Tuning a nanobody against a bacterial pyrimidine/purine nucleoside phosphorylase

The surface this nanobody covered on bacterial pyrimidine/purine nucleoside phosphorylase was a patch of beta strands and nearby loops, largely aliphatic and aromatic, with a couple of acidic residues. All structures and binding outcomes here were computed with a structure prediction model, not measured.

Target sequence, possibly a single domain: MLFSDGTKKTLGIILPGKYSFGTAEKEHMEILGGVLKTLLPGESEWRAFAEGQAFEVAANSRFECEAEGVCDYCCSYIAE

Starting nanobody: QVQLVESGGGVVQAGGSLRLSCAASGSLDEDYLVAWYRQAPGNVRRLVAAIILANGETNYEDSVRGRFTISRDNAENTVSLQMNSLKPEDTAIYYCNVYKIYGGIVERDSSWGQGTQVTVSS

The two are predicted to dock like this:
Amino acid sequence: MLFSDGTKKTLGIILPGKYSFGTAEKEHMEILGGVLKTLLPGESEWRAFAEGQAFEVAANSRFECEAEGVCDYCCSYIAE
Amino acid sequence: QVQLVESGGGVVQAGGSLRLSCAASGSLDEDYLVAWYRQAPGNVRRLVAAIILANGETNYEDSVRGRFTISRDNAENTVSLQMNSLKPEDTAIYYCNVYKIYGGIVERDSSWGQGTQVTVSS
Repeated sequence: MLFSDGTKKTLGIILPGKYSFGTAEKEHMEILGGVLKTLLPGESEWRAFAEGQAFEVAANSRFECEAEGVCDYCCSYIAE
Repeated sequence: QVQLVESGGGVVQAGGSLRLSCAASGSLDEDYLVAWYRQAPGNVRRLVAAIILANGETNYEDSVRGRFTISRDNAENTVSLQMNSLKPEDTAIYYCNVYKIYGGIVERDSSWGQGTQVTVSS
């Protein structure tokens, strides 16, 4: 879905489990429901993100995450 | 790309039940996840329930767990949302969508339909 400012956004779902995601573009991840535990690039500690919280991941990077229950999110792709 | 049509909404009294249906125009492969979302006036669209077609595993948001049941009817190529013990706060437009599962869920924004209105009166 493209917005008038050229921002691409997707609504997605993360099921319970552990995942590793790569990025091509910079991503802004807003958690809409549930909790996503995330290990961001360059950080040594996991951070938890709940409803209304967000994080960014640089382009051409990789982050780890873990969900205990279902988590829904909005991901914005940001061209730099 | 699978196209989906929502139906089954209506007006019910609190405590009542409705069954929503999500009919697919194409085959629903086993590597799909089907989800119901809802959007109340002035709010963002939020996940309600999801079903993984390959294994039948279901997931629910906390506020509907135990009241709503998502299921697939293999004979009719449909996914249903049975909504029991309805509350006024369940009032919303309900939408379904399909996601292709690959690795973790990597979701493309699919075209949203018109949805089906559910109104729960007190």

Numbering runs sequentially along each chain, without an antibody scheme. Substitutions are always in the nanobody, and each round was built on and compared with the template, meaning the best design so far. The first template was the starting sequence, which the model could not place reliably on the target.

Round 1 examined E107V+D109P in CDR3, and predicted binding was diminished. Two acidic side chains gave way to nonpolar ones, but the nanobody still had no dependable placement, so there were no contacts to explain the drop.

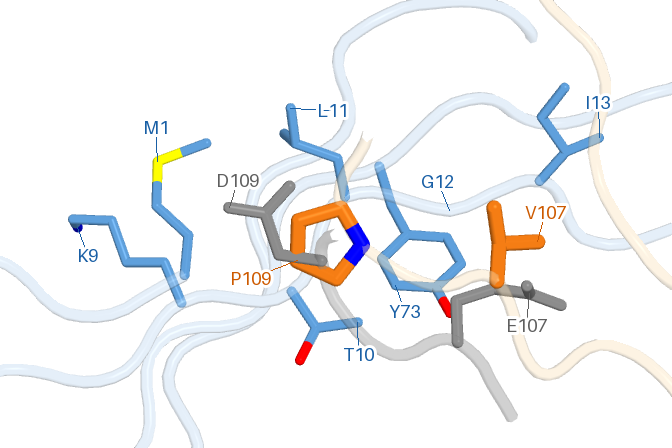
E107V+D109P near target L11, G12, I13 and Y73, with old side chains gray, new ones orange and target residues blue. In every panel, a dashed line is a polar contact in that particular model; some don't hold up in repeat predictions, and the text doesn't count them.

In round 2, benchmarked against the template, L33F+G104M ranked lower for predicted binding. It added bulk in both CDR1 and CDR3 and cost the latter a flexible glycine. The binding mode stayed unresolved, and neither substitution could be singled out.

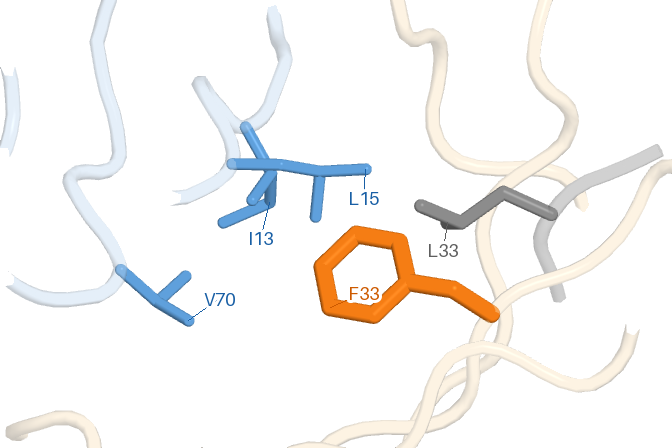
L33F with target I13, L15 and V70.

Round 3 brought E107P alone, which worsened modelled binding. Proline restricts the backbone and has no amide hydrogen to donate, which may have suited CDR3 poorly, though no reliable structure was available to check that.

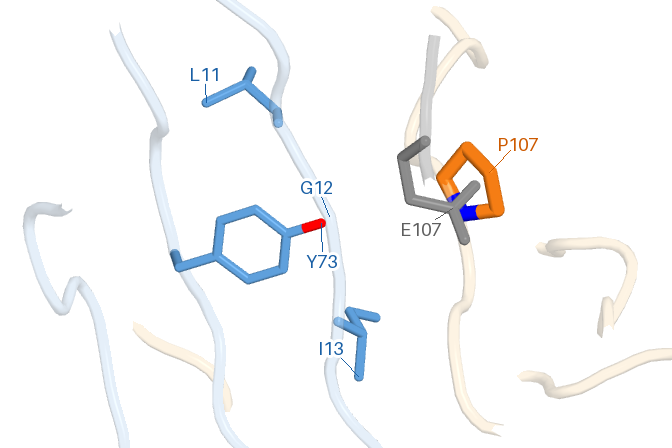
E107P with target L11, G12, I13 and Y73.

With Y99F in the sequence in round 4, predicted affinity was about unchanged. Without the hydroxyl, this CDR3 ring now had a definable contact, resting against target I13. That was a sensible nonpolar pairing, but the template stayed as it was.

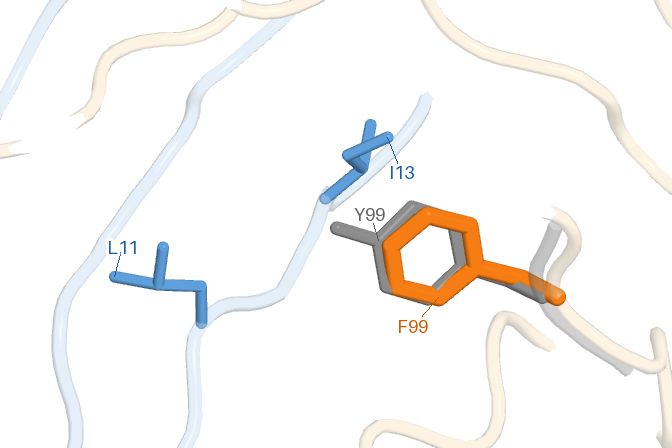
Y99F with target L11 and I13.

In round 5, the computed affinity of Y99D+G104R trailed the template's. Both CDR3 positions became charged, and no settled complex emerged. Aspartate seemed an unlikely partner for the isoleucine that F99 had just reached, but the arginine could equally have been responsible.

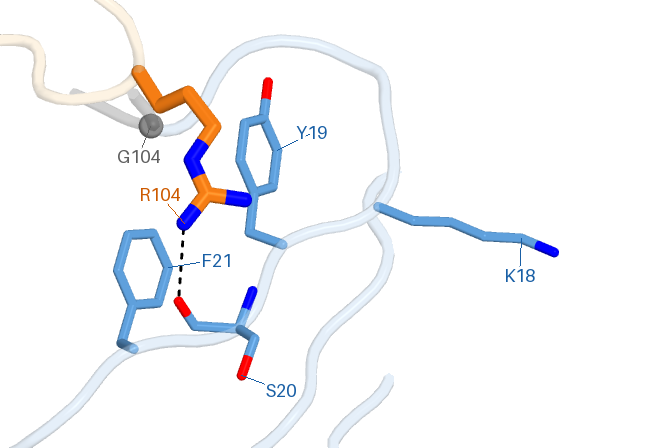
G104R with target K18, Y19, S20 and F21.

Round 6 tested A35V+I105V, and predicted binding weakened. The CDR1 side chain grew while the CDR3 one lost a carbon. With the placement still uncertain, contacts offered no explanation.

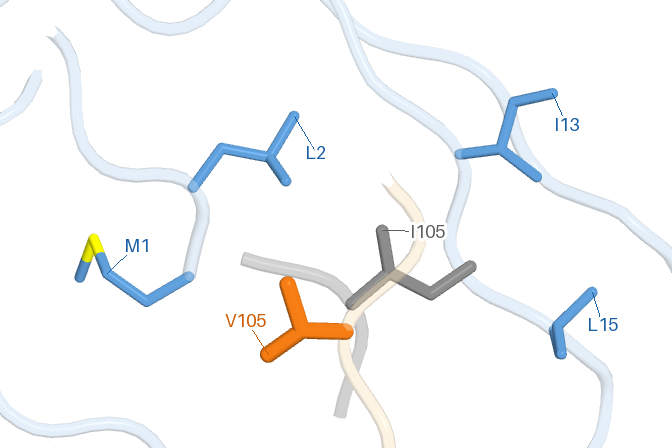
I105V with target M1, L2, I13 and L15.

In round 7, T58A+Y99F ranked above the template for predicted binding. F99 again lay against target I13, while A58 in CDR2 made no consistent contact. Since Y99F alone had been neutral, T58A evidently contributed, by itself or together with F99, perhaps by influencing how CDR2 sat. Both were carried forward.

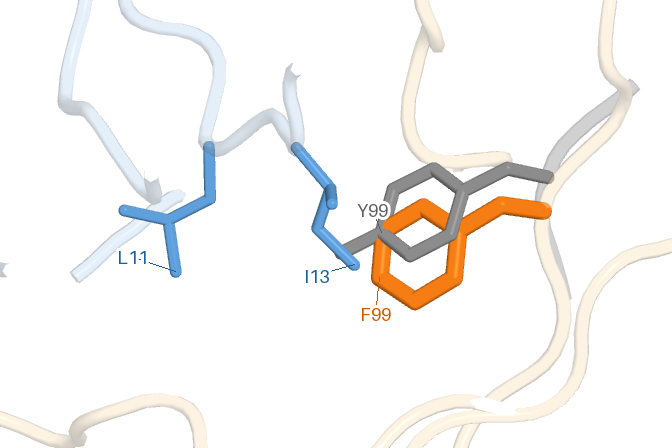
Y99F with target L11 and I13.

Round 8 brought V106A, which improved modelled binding and joined the template. V106 in CDR3 had not engaged the target consistently, whereas A106 formed a backbone-to-backbone hydrogen bond with target I13, and nanobody R108 gained one with target L11. The smaller side chain plausibly let CDR3 lie along the target strand, as in a beta sheet. The gain came despite framework Y37 leaving target I13 and framework R46 losing its packing and hydrogen bond with target L32.

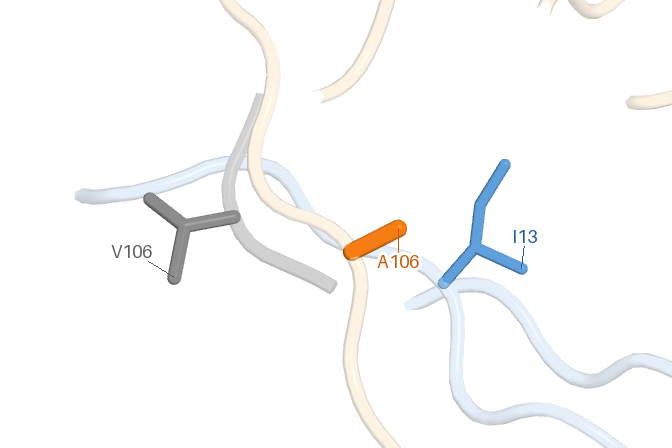
V106A with target I13, the old nanobody laid onto the new pose.

Once L33F+I52M was in place in round 9, predicted affinity was far lower. L33 in CDR1 and I52 in CDR2 had both pressed against target L15, and the variant could no longer be placed reliably. A broader ring and a longer chain may have spoiled a close fit around that leucine.

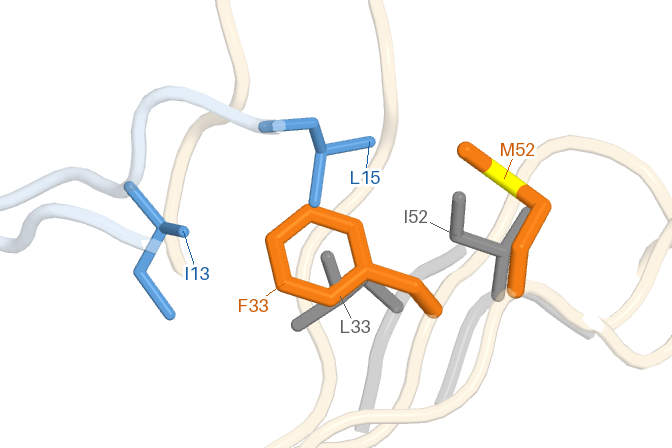
L33F+I52M with target I13 and L15.

In round 10, the computed affinity of I52F+F99L fell far short of the template's. F52 lost the contact with target L15, and where F99 had covered target L11, G12 and I13, L99 reached only I13. Nanobody N59 left target P16, and the R108 backbone bond to target L11 disappeared. Hydrogen bonds gained from framework R46 and L47 to target L32 and D72, respectively, did not compensate. Both replacements were hydrophobic, so shape probably mattered.

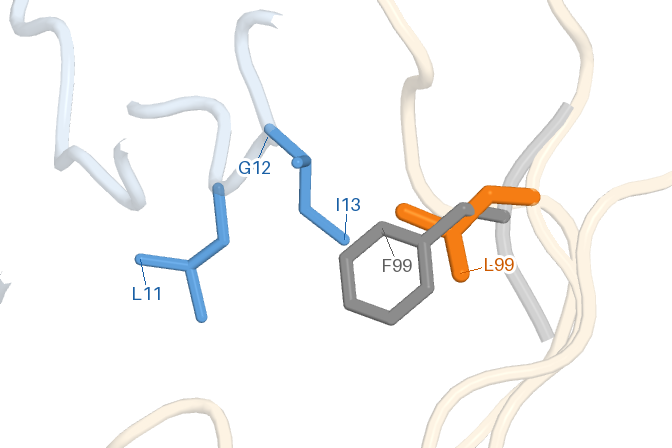
F99L with target L11, G12 and I13.

Round 11 examined G104D+I105L, and predicted binding was reduced. G104 had made a backbone hydrogen bond with target L15, which D104 gave up while leaning on target Y19. Position 105 kept target F21 but traded I14 for Y73, and nanobody N59 lost target P16. Glycine may allow a backbone shape here that other residues adopt less easily.

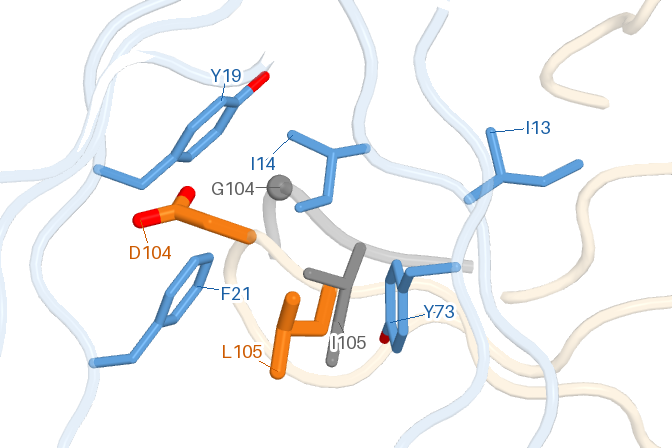
G104D+I105L with target I13, I14, Y19, F21 and Y73.

Set against the template in round 12, F99Y+G104R ranked lower for predicted binding. Y99 kept target G12 and I13 but lost L11, while nanobody L33 picked up target I13. R104 behaved like the aspartate, lying against target Y19 without the backbone bond to target L15. Opposite charges gave the same pattern, suggesting that having a side chain there mattered more than its sign.

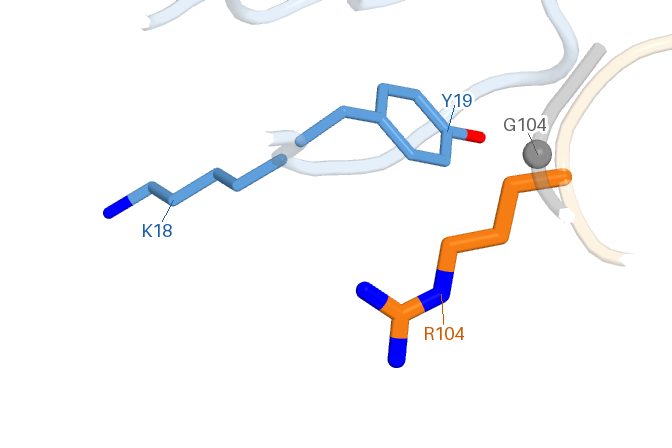
G104R with target K18 and Y19.

Round 13 brought L33W+G104L, which sharply worsened modelled binding. L33 and G104 had both held target L15, one by its side chain and the other by its backbone. With both enlarged, the model found no dependable arrangement. Crowding was a reasonable guess, though either substitution might have caused it.

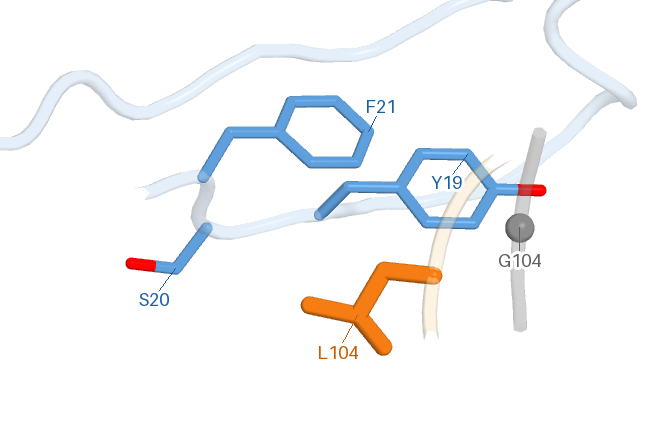
G104L with target Y19, S20 and F21.

With A35L in round 14, predicted affinity was much lower. A35 in CDR1 had only grazed target I13. Leucine made fuller contact, and nanobody L33 and I101 gained contacts with target I13 and L15, respectively. However, framework L47 came away from target I13, V70 and D72. The larger side chain apparently acted as a wedge, improving local packing at the framework's expense.

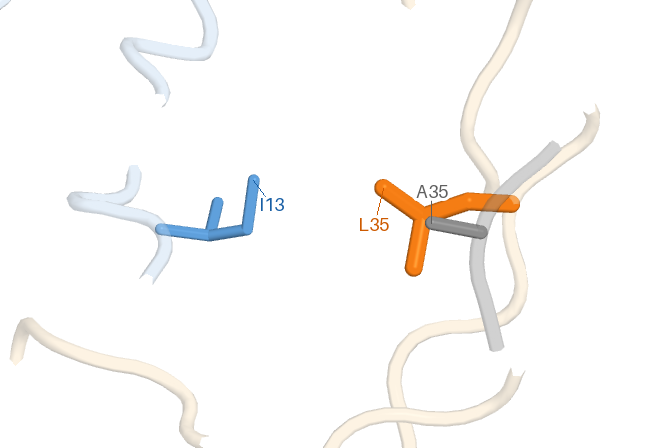
A35L with target I13.

In round 15, the computed affinity of N55D+R108L exceeded the template's, and both substitutions were kept. Position 55 in CDR2 had no lasting target contact before or after. L108 in CDR3 preserved arginine's backbone bond and packing with target L11, and framework L47 gained a backbone hydrogen bond to target D72. Leucine may suit that nonpolar neighbor better, but the pair was never separated.

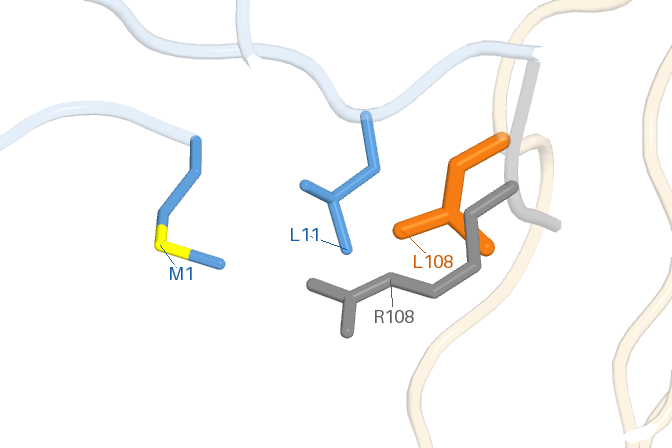
R108L with target M1 and L11.

Round 16 tested I101L+D109M in CDR3, and predicted binding was enhanced, making this the new template. L101 just brushed target L15, which I101 had not steadily reached, while neither residue at 109 made regular contact. So small a contact change did not really explain the gain, and an effect on the loop's own shape was possible.

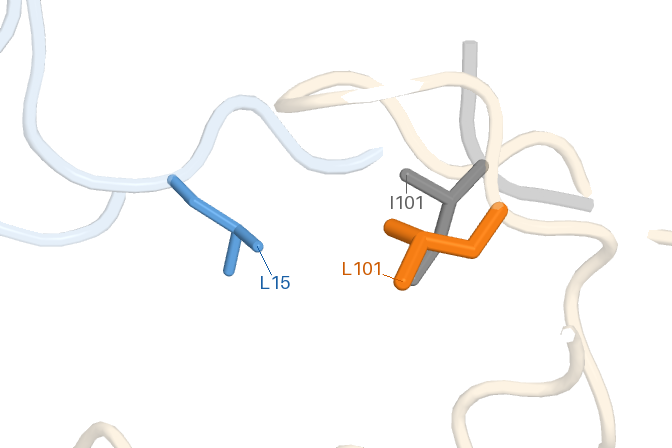
I101L with target L15.

In round 17, F99Y+E107K ranked far below the template for predicted binding. Y99 kept target I13 and added G12. E107 had sat lightly against target L11, G12, Y73 and Y77, whereas K107 lay against target T10 instead. Tyrosine and phenylalanine had performed alike in round 4, which cast some suspicion on the charge reversal, although that was a different template.

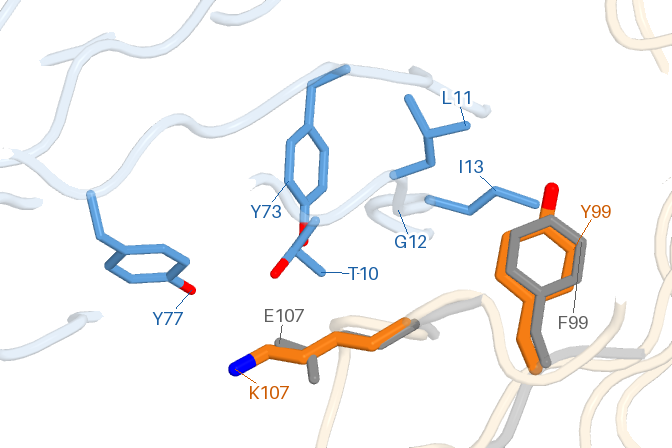
F99Y+E107K with target T10, L11, G12, I13, Y73 and Y77.

Round 18 brought A106R+E107F, which greatly worsened modelled binding. R106 lost alanine's backbone bond to target I13 and only skimmed target G12 and I13. F107 made faint contact with target L11, G12 and Y73, and nanobody G104 lost its bond to target L15. The added bulk probably disrupted the pairing of CDR3 with the target strand.

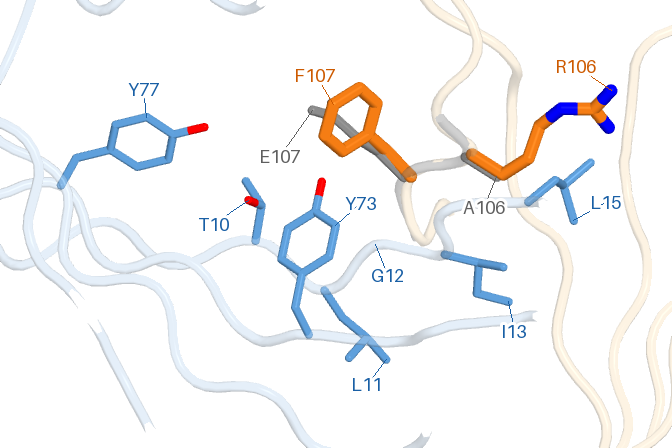
A106R+E107F with target T10, L11, G12, I13, L15, Y73 and Y77.

The best design was therefore the round 16 template, carrying N55D+T58A+Y99F+I101L+V106A+R108L+D109M. Its predicted binding was far better than the start's, and its interface was modelled with confidence.

Final nanobody: QVQLVESGGGVVQAGGSLRLSCAASGSLDEDYLVAWYRQAPGNVRRLVAAIILADGEANYEDSVRGRFTISRDNAENTVSLQMNSLKPEDTAIYYCNVFKLYGGIAELMSSWGQGTQVTVSS

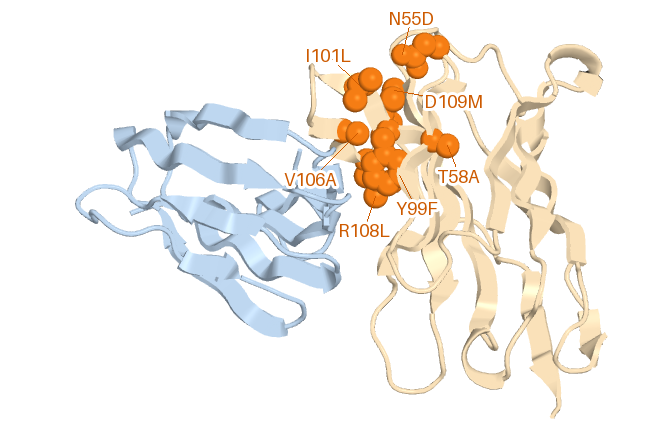
The whole final complex, with the target pale blue, the nanobody pale orange and side chains that differ from the start as orange spheres.

The predictions favored a binder that paired its backbone with the target's L11 to L15 stretch and covered the nonpolar side chains there. Nanobody G104, A106 and L108 hydrogen-bonded to the backbone of target L15, I13 and L11, respectively, with glycine preferred at 104, a small side chain at 106 and leucine fitting well at 108. Aliphatic L33 and I52 covered target L15, the F99 ring covered target I13, and I105 met target F21. N59 rested against target P16 and V70.

The framework also carried part of the modelled interface. Aromatic Y37 lay against target L11, I13 and D72, and W112 against target L11. L47 contacted target I13, V70 and D72, while positively charged R46 formed a salt bridge with target E51 and a hydrogen bond to the backbone of target L32.

The predictions argued against leucine in place of nanobody A35 and proline at 107. On weaker evidence from paired substitutions, they also disfavored aromatic bulk at 33 or 52, any side chain at 104, a large one at 106, and other replacements for E107. Overall they favored close-fitting hydrophobic side chains that left room for the backbones to meet.